# Recognition of a general stress protein by a helical minibinder

Target sequence: MPSQKEIEKKLWSELKSDRTIMLGLESGAAGGTQPMTAVLEDDDRGPIWIFSSSDVDLVQALGVGPSAAVGQFVSKGHGLFASLHGQLQIQNDPATVERLWNPFIAAWYDGKDDPKLRLMRLDLDHAHVWLNENSVFAGIKMLFGTDPKKDYKDKTADIAL

Starting binder sequence: GGLFLTKEPTTIEELAALVEEYDDLSDAFKVQGAVNPSPKAEKEFERLQAERLRVIREFEAAQ

Here is the predicted structure of the unmutated complex.
């Protein structure tokens, strides 16, 4: 069984590579979850960013936030499955938009100041991760604390299925 | 533009990596476009598909 650190690293690596999550509010507003493209700043733990639009149902249901949210992720090779849980909010400030901007994002907007642009920030509280590798299928709960001093050590447990 | 590599692949391994990158980006365009339709993004998706085909053809022609 891989270490918790190795599992976390794989989760972030797969999210950065595969990008797609089914994202929604825990309330179930806007009909549950919708496909969203995740943007990560690096290969480590951090906020998950989603560029979206004022026309999108999830964005309209969220308003400004924060609101409890869930994201479901299945890697392309079915080596990793995740249920991601955290707080979703709008963070539309120009400095953050500029920092995260890339050519893929640019294709969706009329520049960085497009009035339809809505940048969502997902801060994870915990995740359930299932690994399907090396002839082993195992589940684990991962906690992402708001206090860096107490991160993974206190809350992570292995869950075999 | 800025979505595409400026350096042509010279080995099979480089070509395979580039095609995989283009396929991953194509999936991202499809996913985003399903929720947030955009004619501008559709044109970029078409350019990506054309670029994918061009890279393969030119690699094969250079062998």
């Amino acid at each position: 069984m891989p270490s918790q650190k190795e599992i976390e690293k794989k989760l972030w690596s797969e999210l950065k590579s595969d990008r797609t999550i089914m994202l929604g509010l825990e309330s179930g507003a806007a009909g549950g979850t919708q496909p969203m493209t995740a943007v990560l700043e690096d290969d480590d733990r951090g906020p998950i960013w989603i560029f979206s639009s004022s026309d999108v149902d999830l964005v309209q249901a969220l308003g400004v936030g924060p609101s409890a949210a869930v994201g479901q992720f299945v890697s392309k090779g079915h080596g990793l499955f995740a249920s991601l849980h955290g707080q979703l909010q709008i963070q539309n400030d120009p400095a953050t938009v500029e920092r995260l901007w890339n050519p893929f994002i640019a294709a969706w907007y009329d520049g960085k100041d497009d009035p339809k642009l809505r940048l969502m920030r997902l801060d994870l509280d915990h995740a359930h991760v299932w690994l399907n590798e090396n002839s082993v299928f195992a589940g684990i709960k991962m906690l992402f604390g708001t206090d860096p001093k107490k991160d993974y050590k206190d809350k992570t447990a292995d869950i075999a299925l | 533009g800025g979505l595409f590599l400026t350096k042509e692949p010279t080995t099979i391994e480089e070509l395979a990596a580039l095609v995989e990158e283009y396929d991953d980006l194509s999936d991202a365009f499809k996913v985003q476009g399903a929720v947030n339709p955009s004619p501008k993004a559709e044109k970029e998706f078409e350019r990506l598909q054309a670029e994918r085909l061009r890279v393969i053809r030119e690699f094969e022609a250079a062998q």

## The site

The target was a general stress protein from Pseudomonadota containing an FMN-binding split barrel domain, and the binder was a 63-residue miniprotein. All structures and outcomes were computed rather than measured, with each substitution's effect inferred from a predicted complex.

In the starting model, binder helix 1 laid Leu25, Ala28 and Phe29 against target Phe104, with Phe29 also reaching target Ala107 and Trp108. Binder Val31 and Val35 met the strand around target Pro35, while binder Asp24 and Asp27 formed salt bridges with target Lys76. Binder helix 2 gathered Lys40, Ala41 and Glu44 around target Ala107. Each round altered the running best, initially this design, and every substitution refers to the binder.

## Helix 1 and its polar border

Following p.Asp27Lys/p.Gln32His in round 1, the target was predicted to be bound about as well as by the starting design, which stayed the running best. Reversing the charge at position 27 exchanged a salt bridge with target Lys76 for one with Asp18. Binder His32 lost the glutamine's hydrogen bond to the backbone of target Phe51, but touched Phe104 as well as Trp108. Gains and losses may have cancelled.

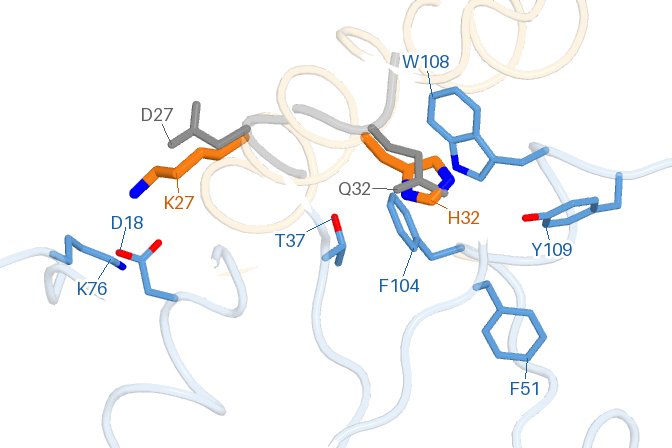
The p.Asp27Lys/p.Gln32His sites, with old side chains gray, new ones orange, and target residues including Asp18, Lys76, Phe104 and Trp108 blue. Dashes in these pictures mark polar contacts in a single prediction; some don't hold up in repeat predictions, and the text doesn't count them.

In round 2, the computation for p.Leu5Phe/p.Asp24Asn gave tighter binding, and both substitutions were kept. Neither residue at position 5 had a steady target contact. Binder Asn24 gave up the salt bridge with target Lys76 to rest against Ser17 and hydrogen-bond to it. Binder Glu21 gained a salt bridge with target Arg19, while binder Val35 left target Val56. A neutral amide may have suited this border, although its effect was not isolated.

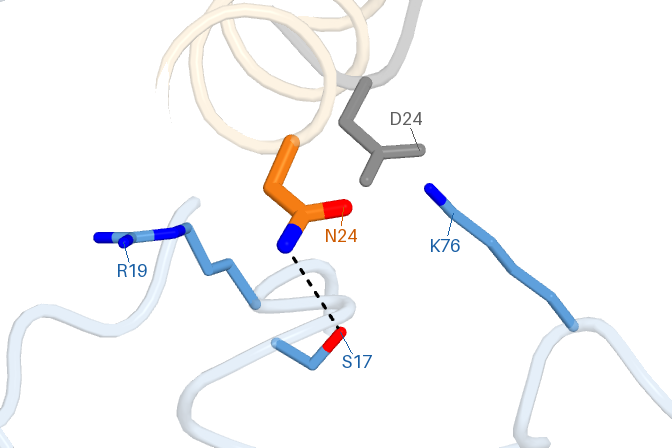
The p.Asp24Asn site beside target Ser17, Arg19 and Lys76.

## The face around target Phe104 and Trp108

The p.Ser26Leu/p.Gly33Leu change of round 3 helped predicted binding and was carried forward. Binder Leu33 lay against target Trp108, which glycine had only grazed, whereas Leu26 lost the serine's faint contact with target Phe104. Covering the indole ring with a hydrophobic side chain was a plausible benefit, as was replacing glycine within a helix.

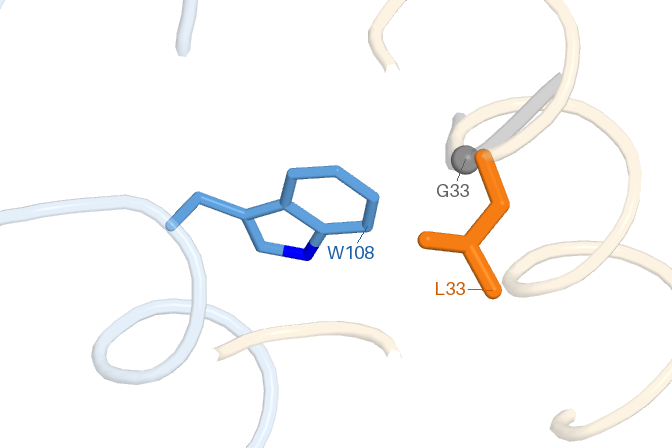
The p.Gly33Leu site beside target Trp108.

With p.Phe29Met/p.Lys40Phe in round 4, the target was expected to be bound far worse than by the running best. Binder Met29 still reached target Phe104 and Trp108, but offered a flexible chain in place of a ring. Binder Phe40 stayed against target Ala107 without the lysine's hydrogen bonds to the backbone of Ala106 and Tyr109. Either loss could have mattered, and the pair was dropped.

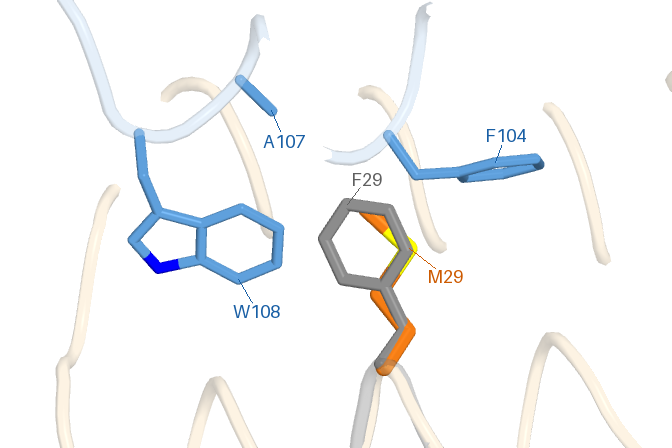
The p.Phe29Met site among target Phe104, Ala107 and Trp108.

Computed binding for p.Leu33Ile/p.Glu44Gln in round 5 was essentially unaltered, so the running best stood. Binder Ile33 drew back from target Trp108, and binder Gln44 only brushed target Pro103 and Ala107. Other contacts shifted, and new ones from binder Ala28 and Gln32 to target Phe104 perhaps compensated.

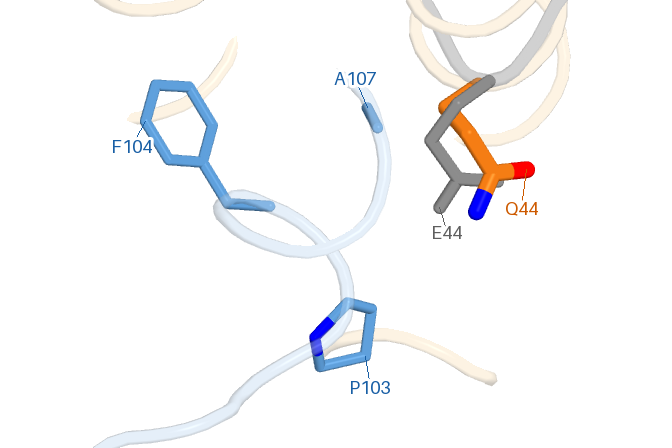
The p.Glu44Gln site near target Pro103, Phe104 and Ala107.

In round 6, p.Leu3Ile/p.Phe29Asn severely hurt modelled binding and was discarded. Binder Ile3 lost the leucine's contact with target Phe104, while binder Asn29 touched that ring but no longer reached Trp108. A small polar amide was probably a poor replacement for a phenyl ring between aromatic neighbours.

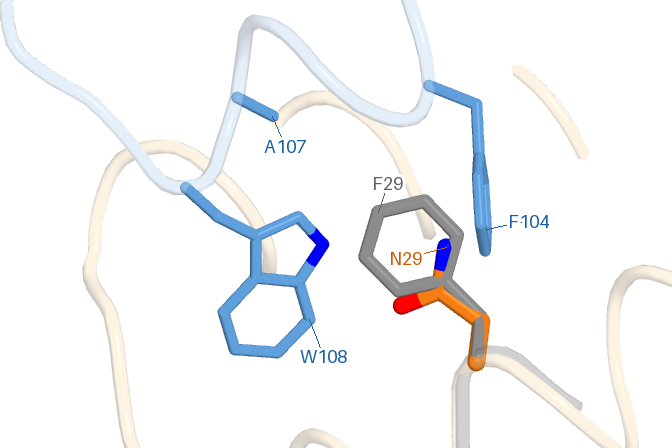
The p.Phe29Asn site facing target Phe104, Ala107 and Trp108.

After p.Phe29Arg/p.Asn36His in round 7, the target was predicted to be held far more weakly, and neither substitution was kept. Binder His36 preserved contact with target Trp108 and added a backbone hydrogen bond to it. Binder Arg29, however, lost Trp108, and binder Leu25, Asp27 and Val31 also lost contacts. Placing a charge in the aromatic patch was the likelier cost.

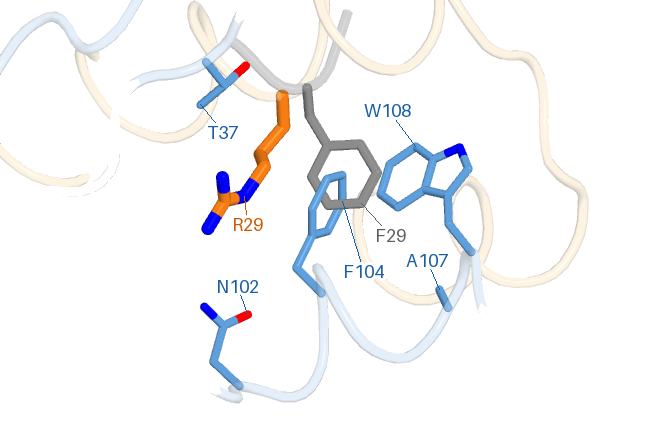
The p.Phe29Arg site with target residues including Phe104, Ala107 and Trp108.

For p.Gln32Met/p.Glu44Ala in round 8, computed binding was tighter, making this the running best. Binder Gln32 had by then been hydrogen-bonded to the backbone of target Pro35; methionine surrendered that bond and stayed against Trp108. Binder Ala44 retained little of the glutamate's contact with target Ala107, while binder Leu3 and Ala28 gained contacts with target Pro103 and Phe104, respectively. A flexible nonpolar chain may have seated helix 1 better, though trimming position 44 could also have contributed.

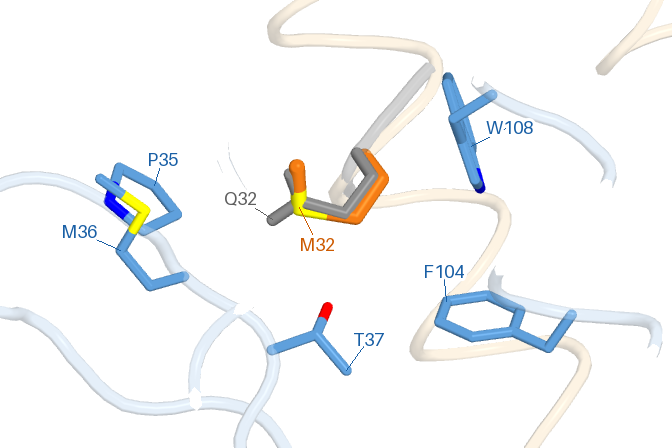
The p.Gln32Met site near target Pro35, Thr37, Phe104 and Trp108.

The p.Leu26Ser/p.Asn36Trp change in round 9 improved predicted binding and was adopted. Position 26 returned to serine, still without a steady contact. Where binder Asn36 had only skimmed target Trp108, tryptophan spread across target Ser53, Trp108, Tyr109 and Lys116 and made a backbone hydrogen bond to Trp108. Amid other rearrangements, binder Met32 reached target Thr37. The broad surface of the new indole was the most plausible source of the gain.

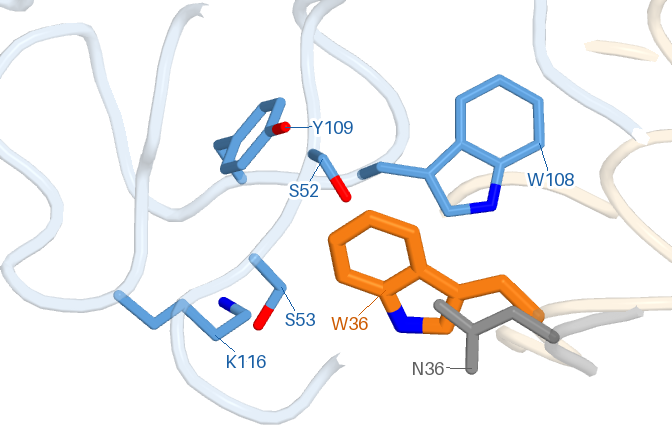
The p.Asn36Trp site among target Ser53, Trp108, Tyr109 and Lys116.

## The flanks at target Ser17 and Ala107

Following p.Asn24Arg/p.Ala28Val in round 10, the target was expected to be bound far worse, and the running best was unchanged. Binder Arg24 exchanged the hydrogen bond that asparagine then made to target Lys76 for one to Ser17 and a salt bridge with Asp18. Binder Val28 added target Arg19 and Thr37 to its contacts, but binder Leu25 lost target Arg19 and Phe104, and binder Val31 lost target Thr20. The added bulk may have levered its neighbours away.

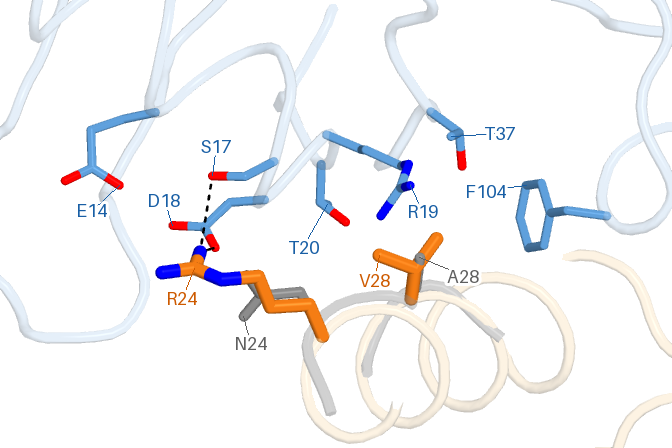
The p.Asn24Arg/p.Ala28Val sites beside target Ser17, Asp18, Arg19, Thr37 and Phe104.

In round 11, the calculation for p.Asn24Tyr/p.Ser38Trp gave far weaker binding, and the pair was rejected. Binder Asn24 had engaged target Ser17 and Lys76, and binder Ser38 had lightly touched target Ala107 and Trp108. The variant could not be placed reliably, so no new contacts could explain the result.

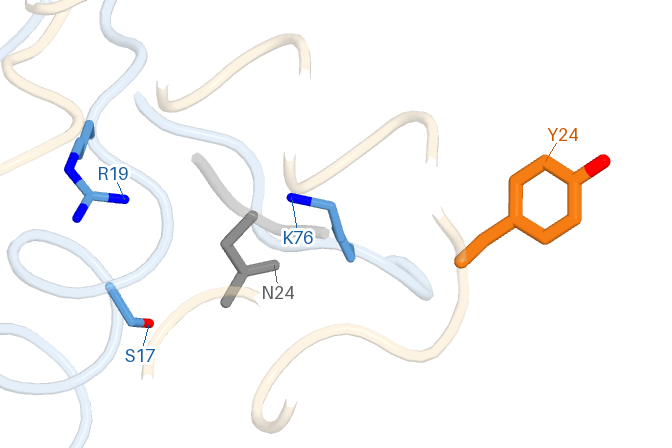
The p.Asn24Tyr site, with the variant laid onto the earlier pose, near target Ser17, Arg19 and Lys76.

The p.Leu25Val/p.Ala41Met change of round 12 greatly harmed predicted binding and was not kept. The binder took a different pose: its residue 25 moved from target Arg19 and Phe104 to Met22 and Val74, and its residue 41 from target Ala107 and Trp108 to Phe81 and Trp130. Shortening one side chain while lengthening the other apparently spoiled the original fit.

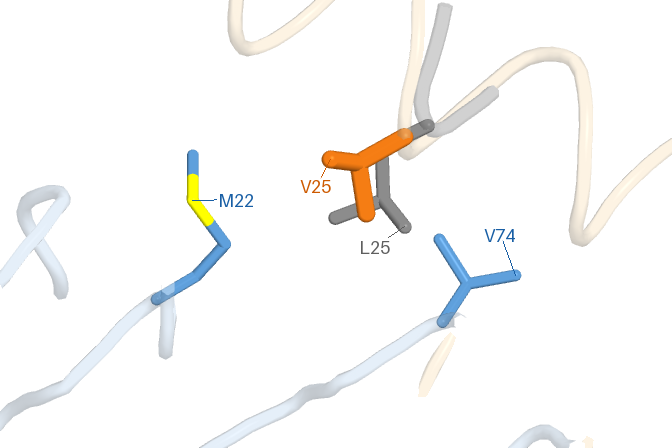
The p.Leu25Val site, with the old binder laid onto the new pose, beside target Met22 and Val74.

With p.Ser38Glu/p.Ala41Leu in round 13, the target was predicted to be bound far less well than by the running best, which stood. Both original residues had faced target Ala107 and Trp108, and no dependable pose emerged for the variant. Leucine may have been too large for the alanine's place, although the new charge could not be excluded as a cause.

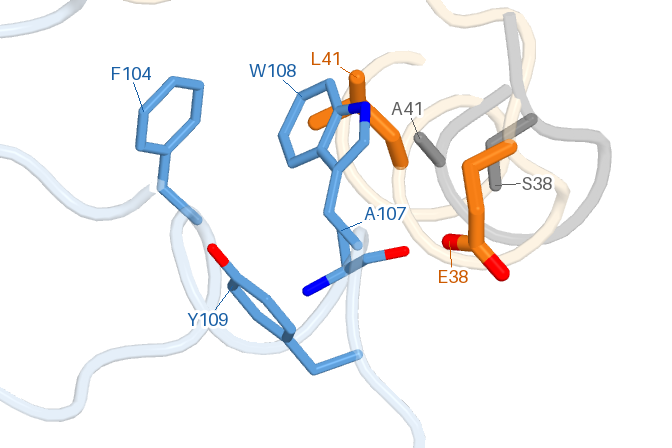
The p.Ser38Glu/p.Ala41Leu variant laid onto the earlier pose, near target Phe104, Ala107, Trp108 and Tyr109.

Modelled binding for p.Leu3Glu/p.Lys40Arg in round 14 was about the same, and the pair was not adopted. Binder Glu3 touched target Pro103 as leucine had. Binder Arg40 kept the hydrogen bond to the backbone of target Tyr109, trading the Ala106 bond and Ala107 contact for a salt bridge with Asp110. Either long cationic donor seemed acceptable there.

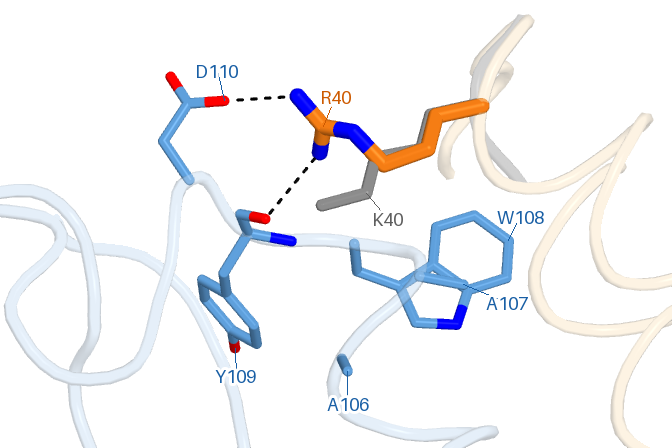
The p.Lys40Arg site beside target Ala106, Ala107, Tyr109 and Asp110.

## Across the interface, from target Thr20 to Tyr109

In round 15, p.Asn24Gln/p.Ala28Met hurt predicted binding and was set aside. Binder Gln24 hydrogen-bonded to the backbone of target Ser17 instead of to Lys76. Binder Met28 kept target Phe104 and reached Arg19, but binder Leu25 lost that arginine and binder Trp36 lost target Lys116. Growth at position 28 again appeared to come at the expense of other contacts.

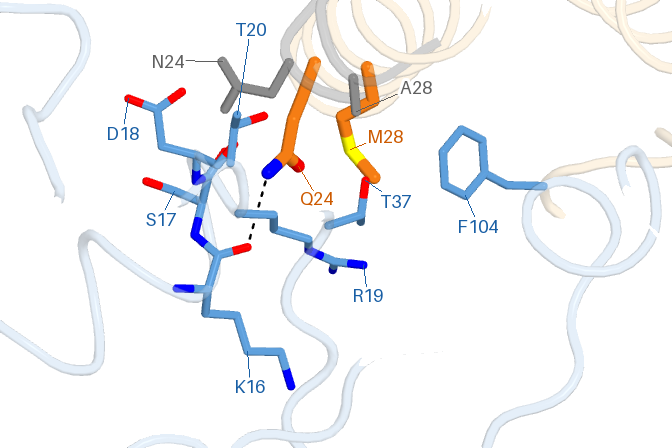
The p.Asn24Gln/p.Ala28Met sites with target residues including Ser17, Arg19 and Phe104.

After p.Ala28Gln/p.Trp36Gly in round 16, the target was expected to be held far more weakly, so the running best remained. Binder Gln28 gained hydrogen bonds to target Thr20, Thr37 and the Asp18 backbone, while binder Leu3, Leu25 and Val31 lost contacts. Binder Gly36 kept only a trace of contact with target Trp108. The new polar bonds apparently could not repay the lost packing.

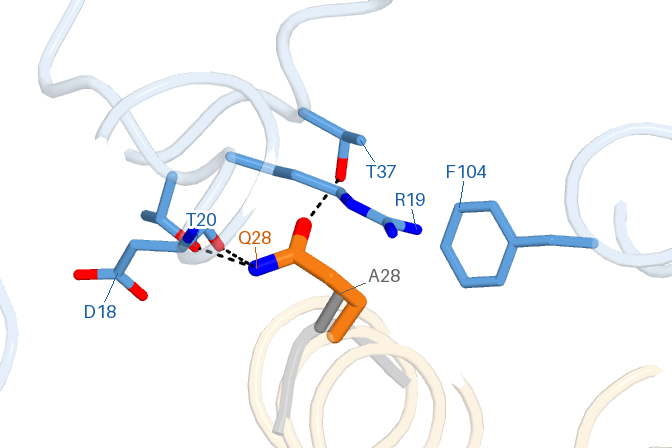
The p.Ala28Gln site among target Asp18, Arg19, Thr20, Thr37 and Phe104.

The computation for p.Phe29Tyr/p.Met32Phe in round 17 gave much weaker binding, and both substitutions were dropped. Binder Tyr29 still met target Phe104 and Trp108, while binder Phe32 exchanged target Thr37 for Phe104. The pose shifted, costing binder Leu3, Leu25 and Val31 contacts. Aromatic character alone seemed insufficient, perhaps because the added hydroxyl or ring crowded the patch.

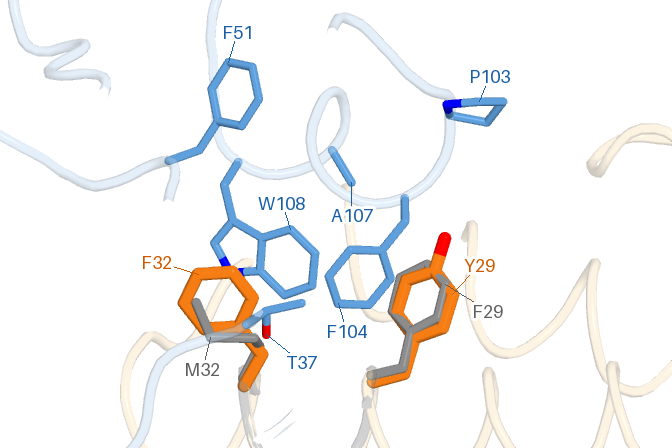
The p.Phe29Tyr/p.Met32Phe sites near target Thr37, Phe104, Ala107 and Trp108.

The p.Lys40Ser/p.Ala41Ile change in round 18 sharply reduced predicted binding and was discarded. The variant's placement was too uncertain to assign contacts. Serine was probably too short for the lysine's bonds to the backbone of target Ala106 and Tyr109, and isoleucine may have crowded Ala107 and Trp108.

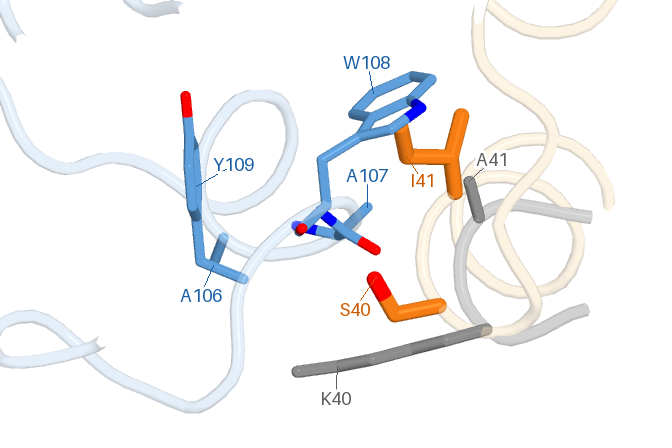
The p.Lys40Ser/p.Ala41Ile variant laid onto the earlier pose, beside target Ala106, Ala107, Trp108 and Tyr109.

Following p.Leu3His/p.Val31Phe in round 19, the target was predicted to be bound far worse, and the running best stayed. Binder His3 only grazed target Pro103, binder Phe31 met target Thr20 as valine had, and binder Met32 lost target Thr37. With binder Asn24 and Phe29 gaining contacts, these modest changes did not explain so large a decline.

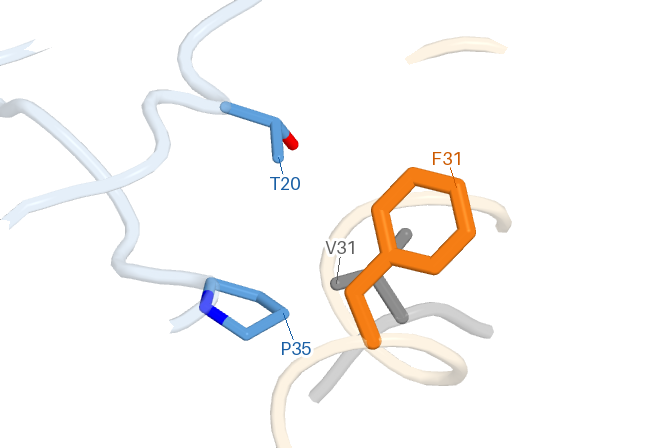
The p.Val31Phe site beside target Thr20 and Pro35.

## The whole interface

The overall best design came from round 9 and carried p.Leu5Phe/p.Asp24Asn/p.Gln32Met/p.Gly33Leu/p.Asn36Trp/p.Glu44Ala. Its interface was confidently modelled, and its predicted binding was far better than that of the start.

Final binder sequence: GGLFFTKEPTTIEELAALVEEYDNLSDAFKVMLAVWPSPKAEKAFERLQAERLRVIREFEAAQ

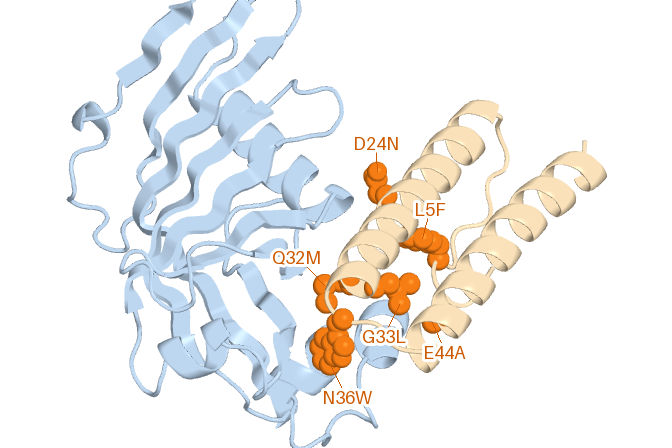
The final complex, with the target pale blue, the binder pale orange, and side chains differing from the start as orange spheres.

The predictions favored a closely fitted hydrophobic cover over target Phe104 and Trp108, built from binder Leu25, Phe29, a flexible Met32 and an aliphatic Leu33, and extended by the large ring of Trp36. At the polar borders they favored a short neutral amide at binder position 24, alongside Asp27 near target Lys76, and accepted lysine or arginine at binder position 40 as a donor to the target backbone. Binder position 26 needed no steady contact, and alanine sufficed at position 44.

The predictions disfavored every variant that replaced binder Phe29 or enlarged binder Ala28 or Ala41, even when new hydrogen bonds or salt bridges appeared. Because substitutions came in pairs, these preferences remained inferences, firmest where different replacements agreed. The favored binder kept small side chains where its helices lay against the target, kept charge away from position 29, and placed its added bulk around target Trp108.